Substitutions in a minibinder against a Brachymonas BLUF domain protein

The target was a BLUF domain-containing protein from Brachymonas, possibly a single domain of it: MTGRECRAKSGLYTTHTRPCPIHCILYISDMAPDESALCVPDILKVARKANQDFQITGVLLFDGEHFIQYIEGPPEAIHQLMDNIRGDARHQQVEVLVDAPLQGLRRFADWRMGYVYREDGSIHNRLKQANAEQALQQFAEDIADCDLL

The starting minibinder was: SLRDIFMKFAEKLIEEEASDLSRRRVRKIEFIIIRISLDIDDDFTIEEFREYVRRLIREILREVYGFDDGGGEEVEEFIEFFEEFLEEYIEEEQ

This is the structural model for those sequences.
């Protein structure tokens, strides 16, 4: 009985008996040296519009030097958004820390894209040292007591 | 849009202040600017927009110079700077 996994190209996906998958990505990047945090409103406006259209939720954190972003939603939409982010000159050195299906409920379902500023460079360093599960857990803990915008 | 007008003003404000302020203070100002820009309503009248930006200016000066500054002369100078910027922008749209 292998009906629980999708088989591309050879037959019907068996996902009709399962919820559609939610995918998540956690990535870090450097803000471009000639940019300032004043680019954030445009980033959020675009992200919130796309998130409304494509059911993406998440949070963007800026620590004064680095962007850290968590996004969750349909896999096709998430990967298209990542392609757009990789082509955005305002992000440099994009490094994906987590790219995985999400079991269960969204972490930030009420946030088409929340924003937090937290001047704490150790967040970036700890996330780079963590494995994928640890990184998601640490990120959630790092922003749990922050006021999101 | 009103947000675009605000962001152009904010960029000019940062340019005039950045060389005299510490990096930490510039980051605080940027955060306030971002918060205000996200609250700007497309349905604001010009007068409502003016009052909202005046509130931003008071918040920035309180954060940068402290609560006991009161913001008297410096607040009025920055408000005048904004009013001149807005008048020039409106005239250019004519």
């Amino acid at each position: 009985m292998t009906g629980r996994e999708c088989r591309a190209k050879s037959g019907l996906y068996t996902t009709h008996t399962r919820p559609c998958p939610i995918h998540c990505i956690l990535y870090i990047s450097d803000m471009a040296p000639d940019e300032s945090a004043l680019c954030v409103p445009d980033i959020l406006k675009v992200a919130r519009k796309a998130n409304q259209d494509f059911q993406i939720t998440g949070v963007l954190l800026f620590d004064g030097e680095h962007f850290i972003q968590y996004i969750e939603g349909p896999p096709e939409a998430i990967h298209q958004l990542m392609d757009n982010i990789r082509g955005d000159a305002r992000h440099q050195q994009v490094e994906v820390l987590v790219d995985a299906p999400l079991q269960g409920l969204r972490r930030f379902a009420d946030w088409r894209m929340g924003y937090v500023y937290r001047e704490d460079g150790s967040i970036h360093n700890r996330l780079k040292q963590a494995n994928a599960e640890q990184a998601l857990q640490q990120f959630a803990e790092d922003i749990a007591d922050c006021d999101l915008l | 849009s009103l947000r675009d007008i605000f962001m152009k003003f904010a960029e000019k404000l940062i340019e005039e202040e950045a060389s005299d302020l510490s990096r930490r203070r510039v980051r605080k100002i940027e955060f306030i600017i971002i918060r205000i820009s996200l609250d700007i309503d497309d349905d604001f009248t010009i007068e409502e927009f003016r009052e909202y930006v005046r509130r931003l200016i008071r918040e920035i000066l309180r954060e940068v110079y402290g609560f006991d500054d009161g913001g008297g002369e410096e607040v009025e100078e920055f408000i005048e700077f904004f009013e001149e910027f807005l008048e020039e922008y409106i005239e250019e749209e004519q």

All structures and binding effects described here were computational predictions, not experimental measurements.

The first round introduced R3Q and E30L into the starting design, producing a predicted loss in binding. Binder R3 had sat near the like-charged target K45, while binder E30 had rested against target A37 and L38. The variant could not be placed reliably on the target, so neither substitution could be singled out, and both were dropped.

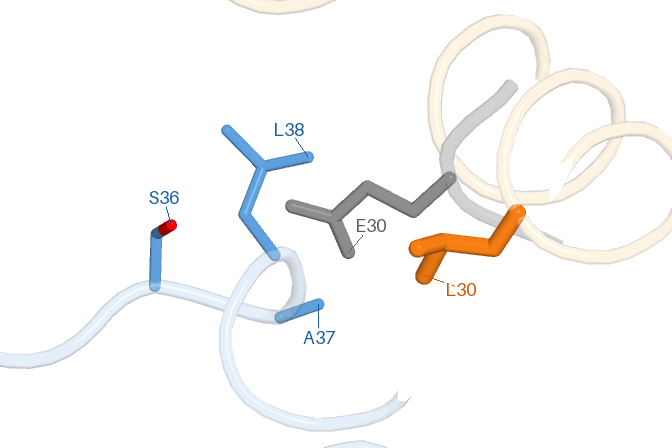
E30L is shown near target S36, A37 and L38, with the old side chain gray, the new one orange and target residues blue. Each close-up shows one of several predicted models, with close polar atoms joined by dashes; the discussion ignores those that don't recur across predictions.

The next round tried R3Y, which seemed to help predicted binding. In place of arginine's positive charge beside target K45, tyrosine lay against target P41 and K45 and hydrogen-bonded to target D42, including its backbone. Trading repulsion for a neutral ring with a polar tip probably explained the gain. This variant became the running best.

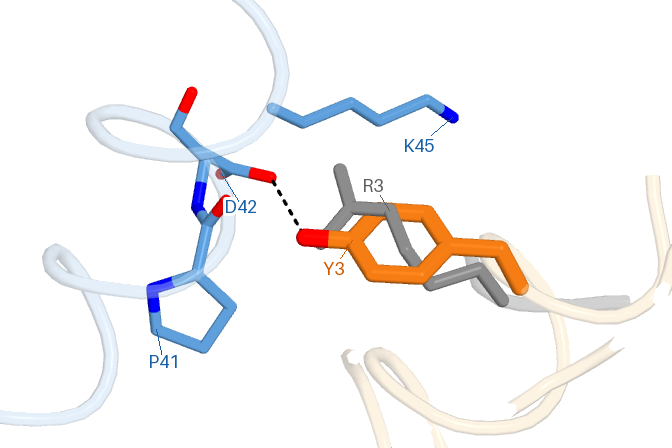
R3Y is shown with target P41, D42 and K45.

The R24M form was predicted to perform on a par with the running best. Binder R24, in helix 2, had formed a salt bridge with target E119, which methionine only grazed, and binder E30 also lost contact with target L38. The bridge apparently contributed little, as is common for exposed charge pairs. R24M was not kept.

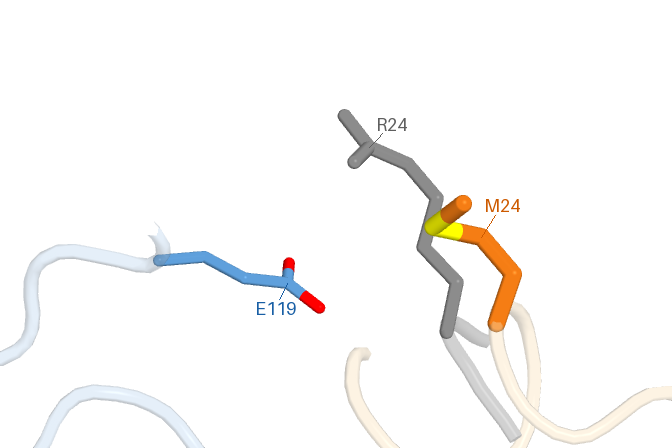
R24M is shown with target E119.

According to the prediction, the variant with E11M and I34L bound worse than the running best. Binder E11 had only brushed target L38, but binder I34 had nestled among target A37, V40, P41 and Y115. No dependable pose emerged. Leucine's different branching may have fitted that hydrophobic patch poorly, although I34L was not tested alone. Both were discarded.

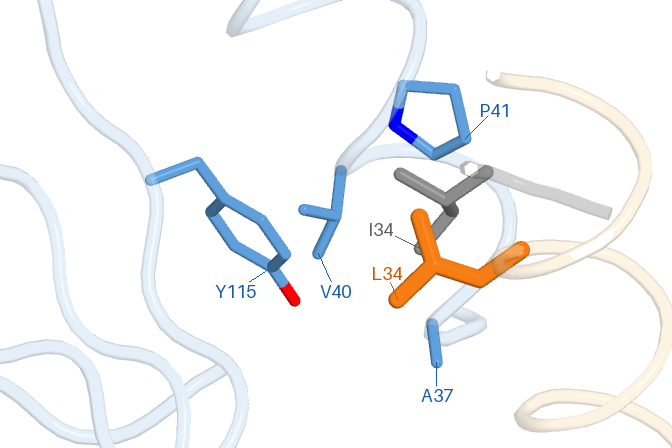
I34L is shown with target A37, V40, P41 and Y115.

After K28R and F31N, modelled binding moved upward. Neither lysine nor arginine at binder position 28 held a steady contact. Binder F31 had lain against target Y115, Y117 and L149, whereas asparagine kept the Y117 contact and hydrogen-bonded to Y115. A small polar group may have suited these tyrosines, but the credit belonged to the pair, and both were carried forward.

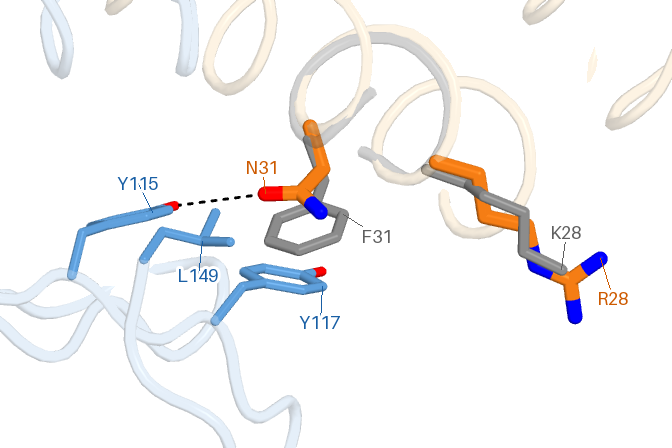
F31N and K28R are shown with target Y115, Y117 and L149.

Together, A10K and R23H were predicted to render the binder far less sticky toward the target. Binder A10 had only skimmed target L38, as binder R23 had target E65, and the variant found no trustworthy pose. A long, charged lysine may have crowded a site suited to alanine, though the histidine could also have been responsible. Neither was retained.

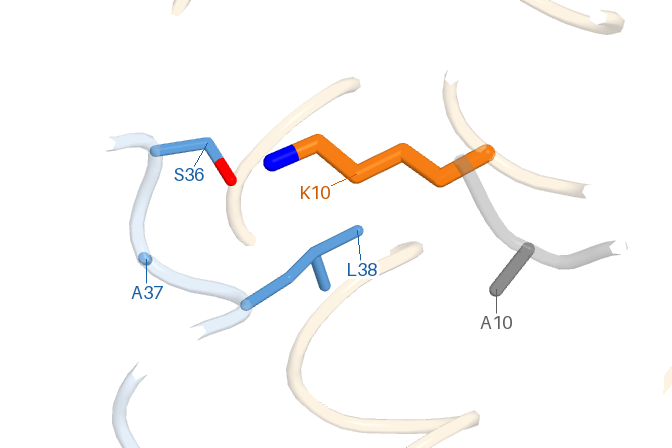
A10K is shown near target S36, A37 and L38, with the variant laid onto the earlier design's pose.

Introduced into the running best, Y89W produced no net change in predicted binding. Neither aromatic residue at this position in the binder's helix 4 engaged the target steadily. Binder R27 picked up a contact with target F62, without evident benefit, and Y89 stayed.

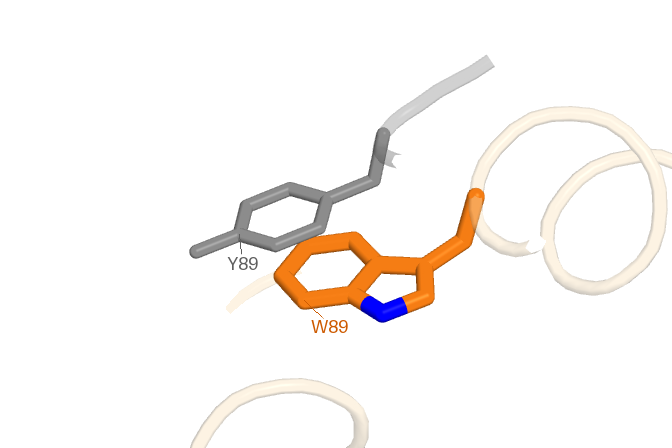
Y89W is shown, with no target residue close enough to draw.

The following round tried L38F on the binder, which seemed to hurt predicted binding. The leucine had touched target L44 and R48; phenylalanine kept L44, lost R48 and reached target P41, Y115 and L149. Binder R27 also gained a contact with target F62, and binder E30 a hydrogen bond to target S36. Touching more did not mean fitting better, perhaps because the rigid ring was too bulky here. Leucine was kept.

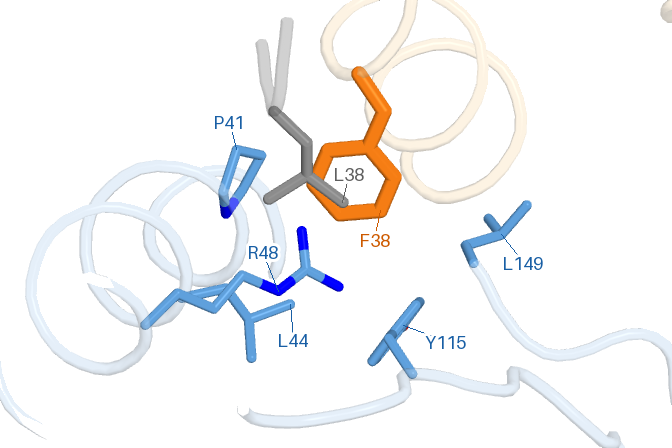
Binder L38F is shown with target P41, L44, R48, Y115 and L149.

The form carrying E11H, K12A and Y52L was predicted to outperform the running best. Where binder E11 had grazed target L38, histidine settled against it, while binder M7 lost its contact with that leucine. Binder positions 12 and 52 made no lasting contact before or after. A ring plausibly covered the target leucine better than a carboxylate, but the effects could not be separated. All three entered the running best.

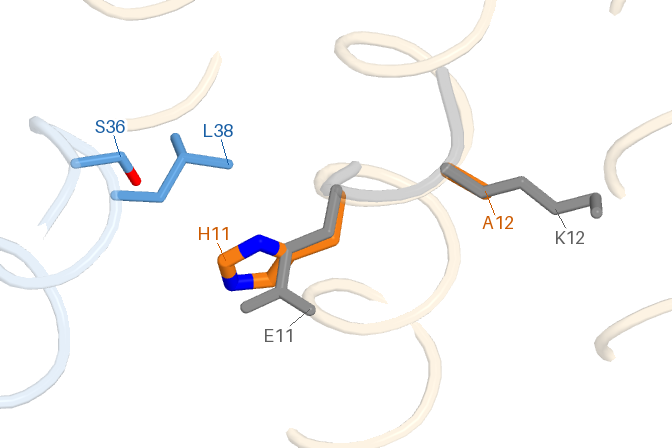
E11H and K12A are shown with target S36 and L38.

According to the prediction, the variant with Y3I, I33T and R35H bound far worse than the running best, and its pose was uncertain. Binder Y3 had engaged target P41, D42 and K45, binder I33 had covered target L38, and binder R35 had leaned on target L149. Isoleucine could not supply tyrosine's side-chain hydrogen bonding, and threonine offered less hydrophobic surface than isoleucine. Any of the three might have contributed, and none was adopted.

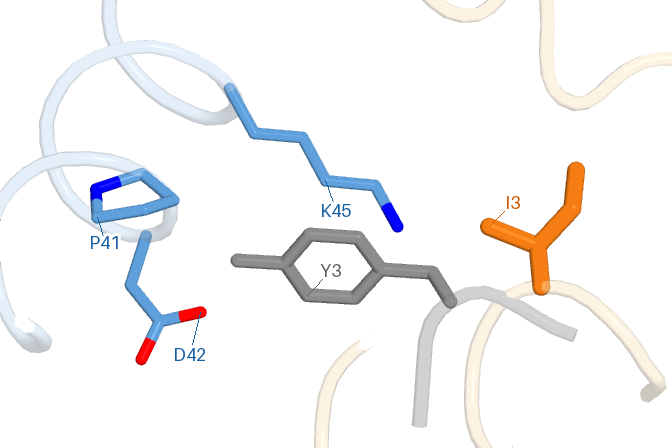
Y3I is shown near target P41, D42 and K45, with the variant laid onto the earlier design's pose.

With F85I, modelled binding rose relative to the running best. Neither residue at this helix 4 position of the binder had a stable target contact, so the contacts did not explain the gain. A change in the binder's own packing was one possibility. F85I was carried forward.

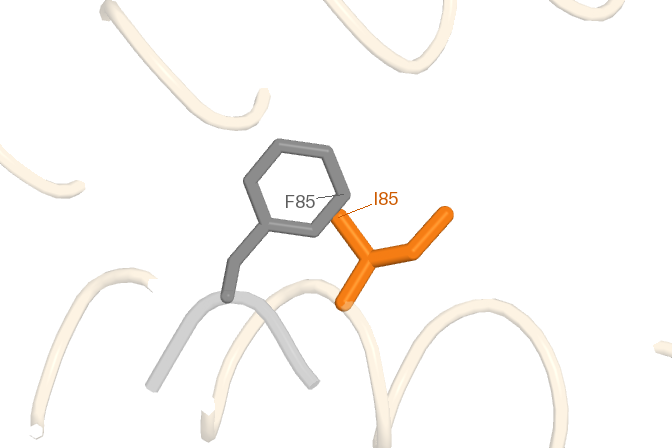
F85I is shown with the old binder laid onto the new pose and no target residue close enough to draw.

A10G and S37A were predicted to make the binder less sticky toward the target. Binder position 10 still only brushed target L38, and binder position 37 still rested on target P41. Elsewhere, binder M7 regained target L38 and binder R24 formed a salt bridge with target E119, while binder R27 lost target Y117. These mixed shifts gave no clear cause, and the pair was dropped.

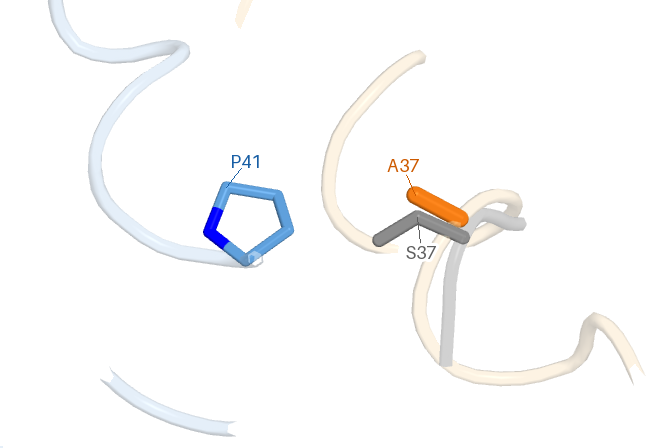
S37A is shown with target P41.

Introduced into the running best, A10G and Q94N produced a predicted loss in binding. The light contact between binder position 10 and target L38 persisted, and the binder's terminal residue 94 had no steady partner in either form. Sharing A10G with the previous round made glycine a suspect, without isolating it. Neither substitution was kept.

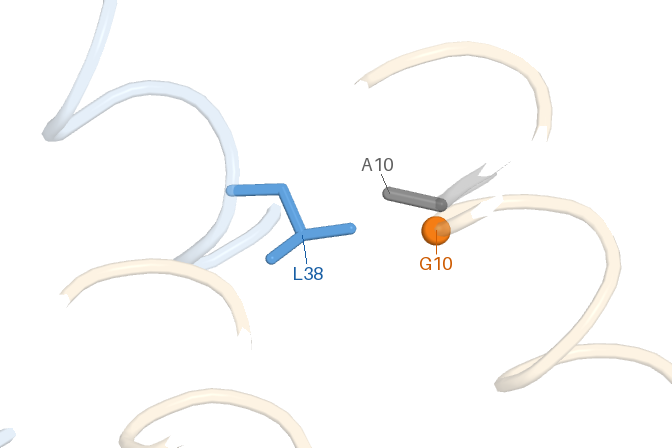
A10G is shown with target L38.

D69P seemed to hurt predicted binding greatly. This binder loop position had no steady target contact as aspartate or proline. Binder R24 and R28 gained salt bridges to target E119, while binder R27 lost target Y117. Proline restricts the backbone and may have distorted the loop, but the contacts alone did not account for so large a loss. D69 remained.

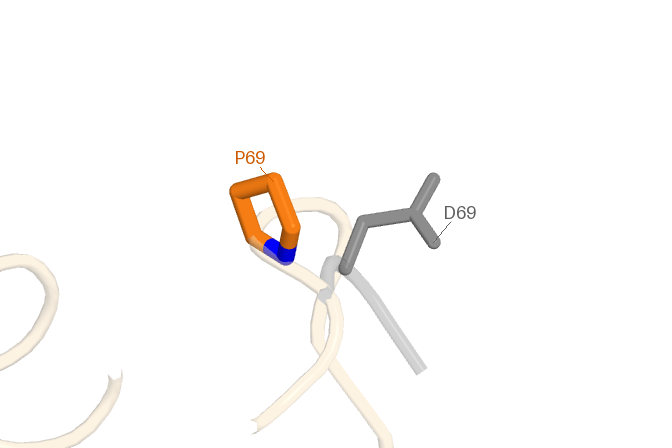
D69P is shown with the old binder laid onto the new pose and no target residue close enough to draw.

On its own, A10G was predicted to perform worse than the running best. Alanine and glycine both only grazed target L38, so the likelier cause was glycine's tendency to destabilize a helix, here the binder's first. This substitution could therefore have accounted for the losses in both earlier pairs containing it. Alanine stayed.

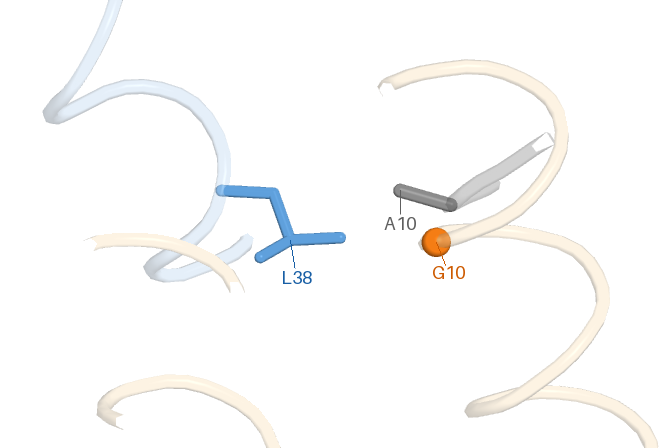
A10G is shown with target L38.

According to the prediction, the N31M variant bound about as well as the running best. By then binder N31 touched only target Y117, without its earlier hydrogen bond to Y115. Methionine kept that contact and added target F62, while binder R27 lost Y117. The position apparently tolerated both polar and flexible hydrophobic side chains, and N31M was not adopted.

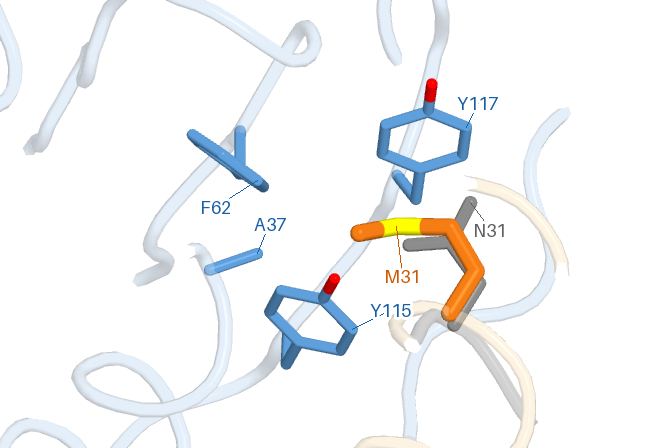
N31M is shown with target A37, F62, Y115 and Y117.

The best design overall carried R3Y, E11H, K12A, K28R, F31N, Y52L and F85I. It had a confidently modelled interface and was predicted to bind far better than the start: SLYDIFMKFAHALIEEEASDLSRRRVRRIENIIIRISLDIDDDFTIEEFRELVRRLIREILREVYGFDDGGGEEVEEFIEFFEEILEEYIEEEQ

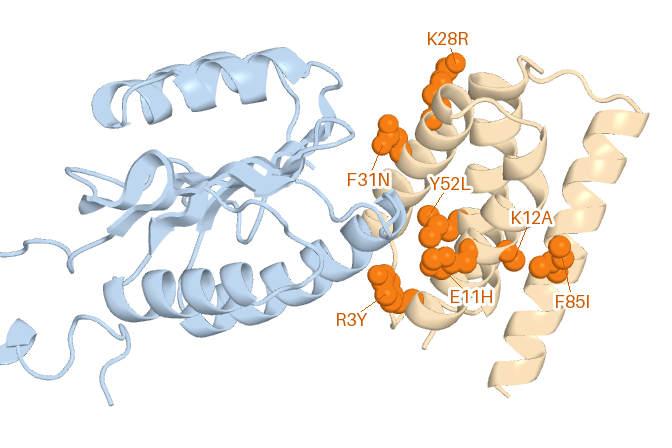
The final complex is shown with the target pale blue, the binder pale orange and side chains that differ from the start as orange spheres.

For this target, the predictions favored a binder that covered the helical surface from target A37 to K45 with its first two helices. In helix 1, tyrosine at position 3 supplied packing and hydrogen bonds around target P41, D42 and K45, and did better than arginine. Binder M7 lay on target P41, and binder H11 on target L38.

In helix 2, the favored design kept aliphatic side chains at the center: I33 on target L38, I34 among target A37, V40, P41 and Y115, and binder L38 on target L44 and L149. Around them, binder R27 hydrogen-bonded to the backbone of target G64 and touched target Y117, binder E30 lay on target A37 and L38, binder R35 on target L149, and binder S37 on target P41. Asparagine or methionine served at binder position 31, beside target Y117.

The predictions disfavored phenylalanine at binder position 38, glycine at 10 and proline at 69, and showed little reward for salt bridges to target E119. Leucine at binder position 34 and lysine at 10 were suspect, but only from combined substitutions. The preference for isoleucine over phenylalanine at binder position 85 suggested that residues away from the interface also deserved attention.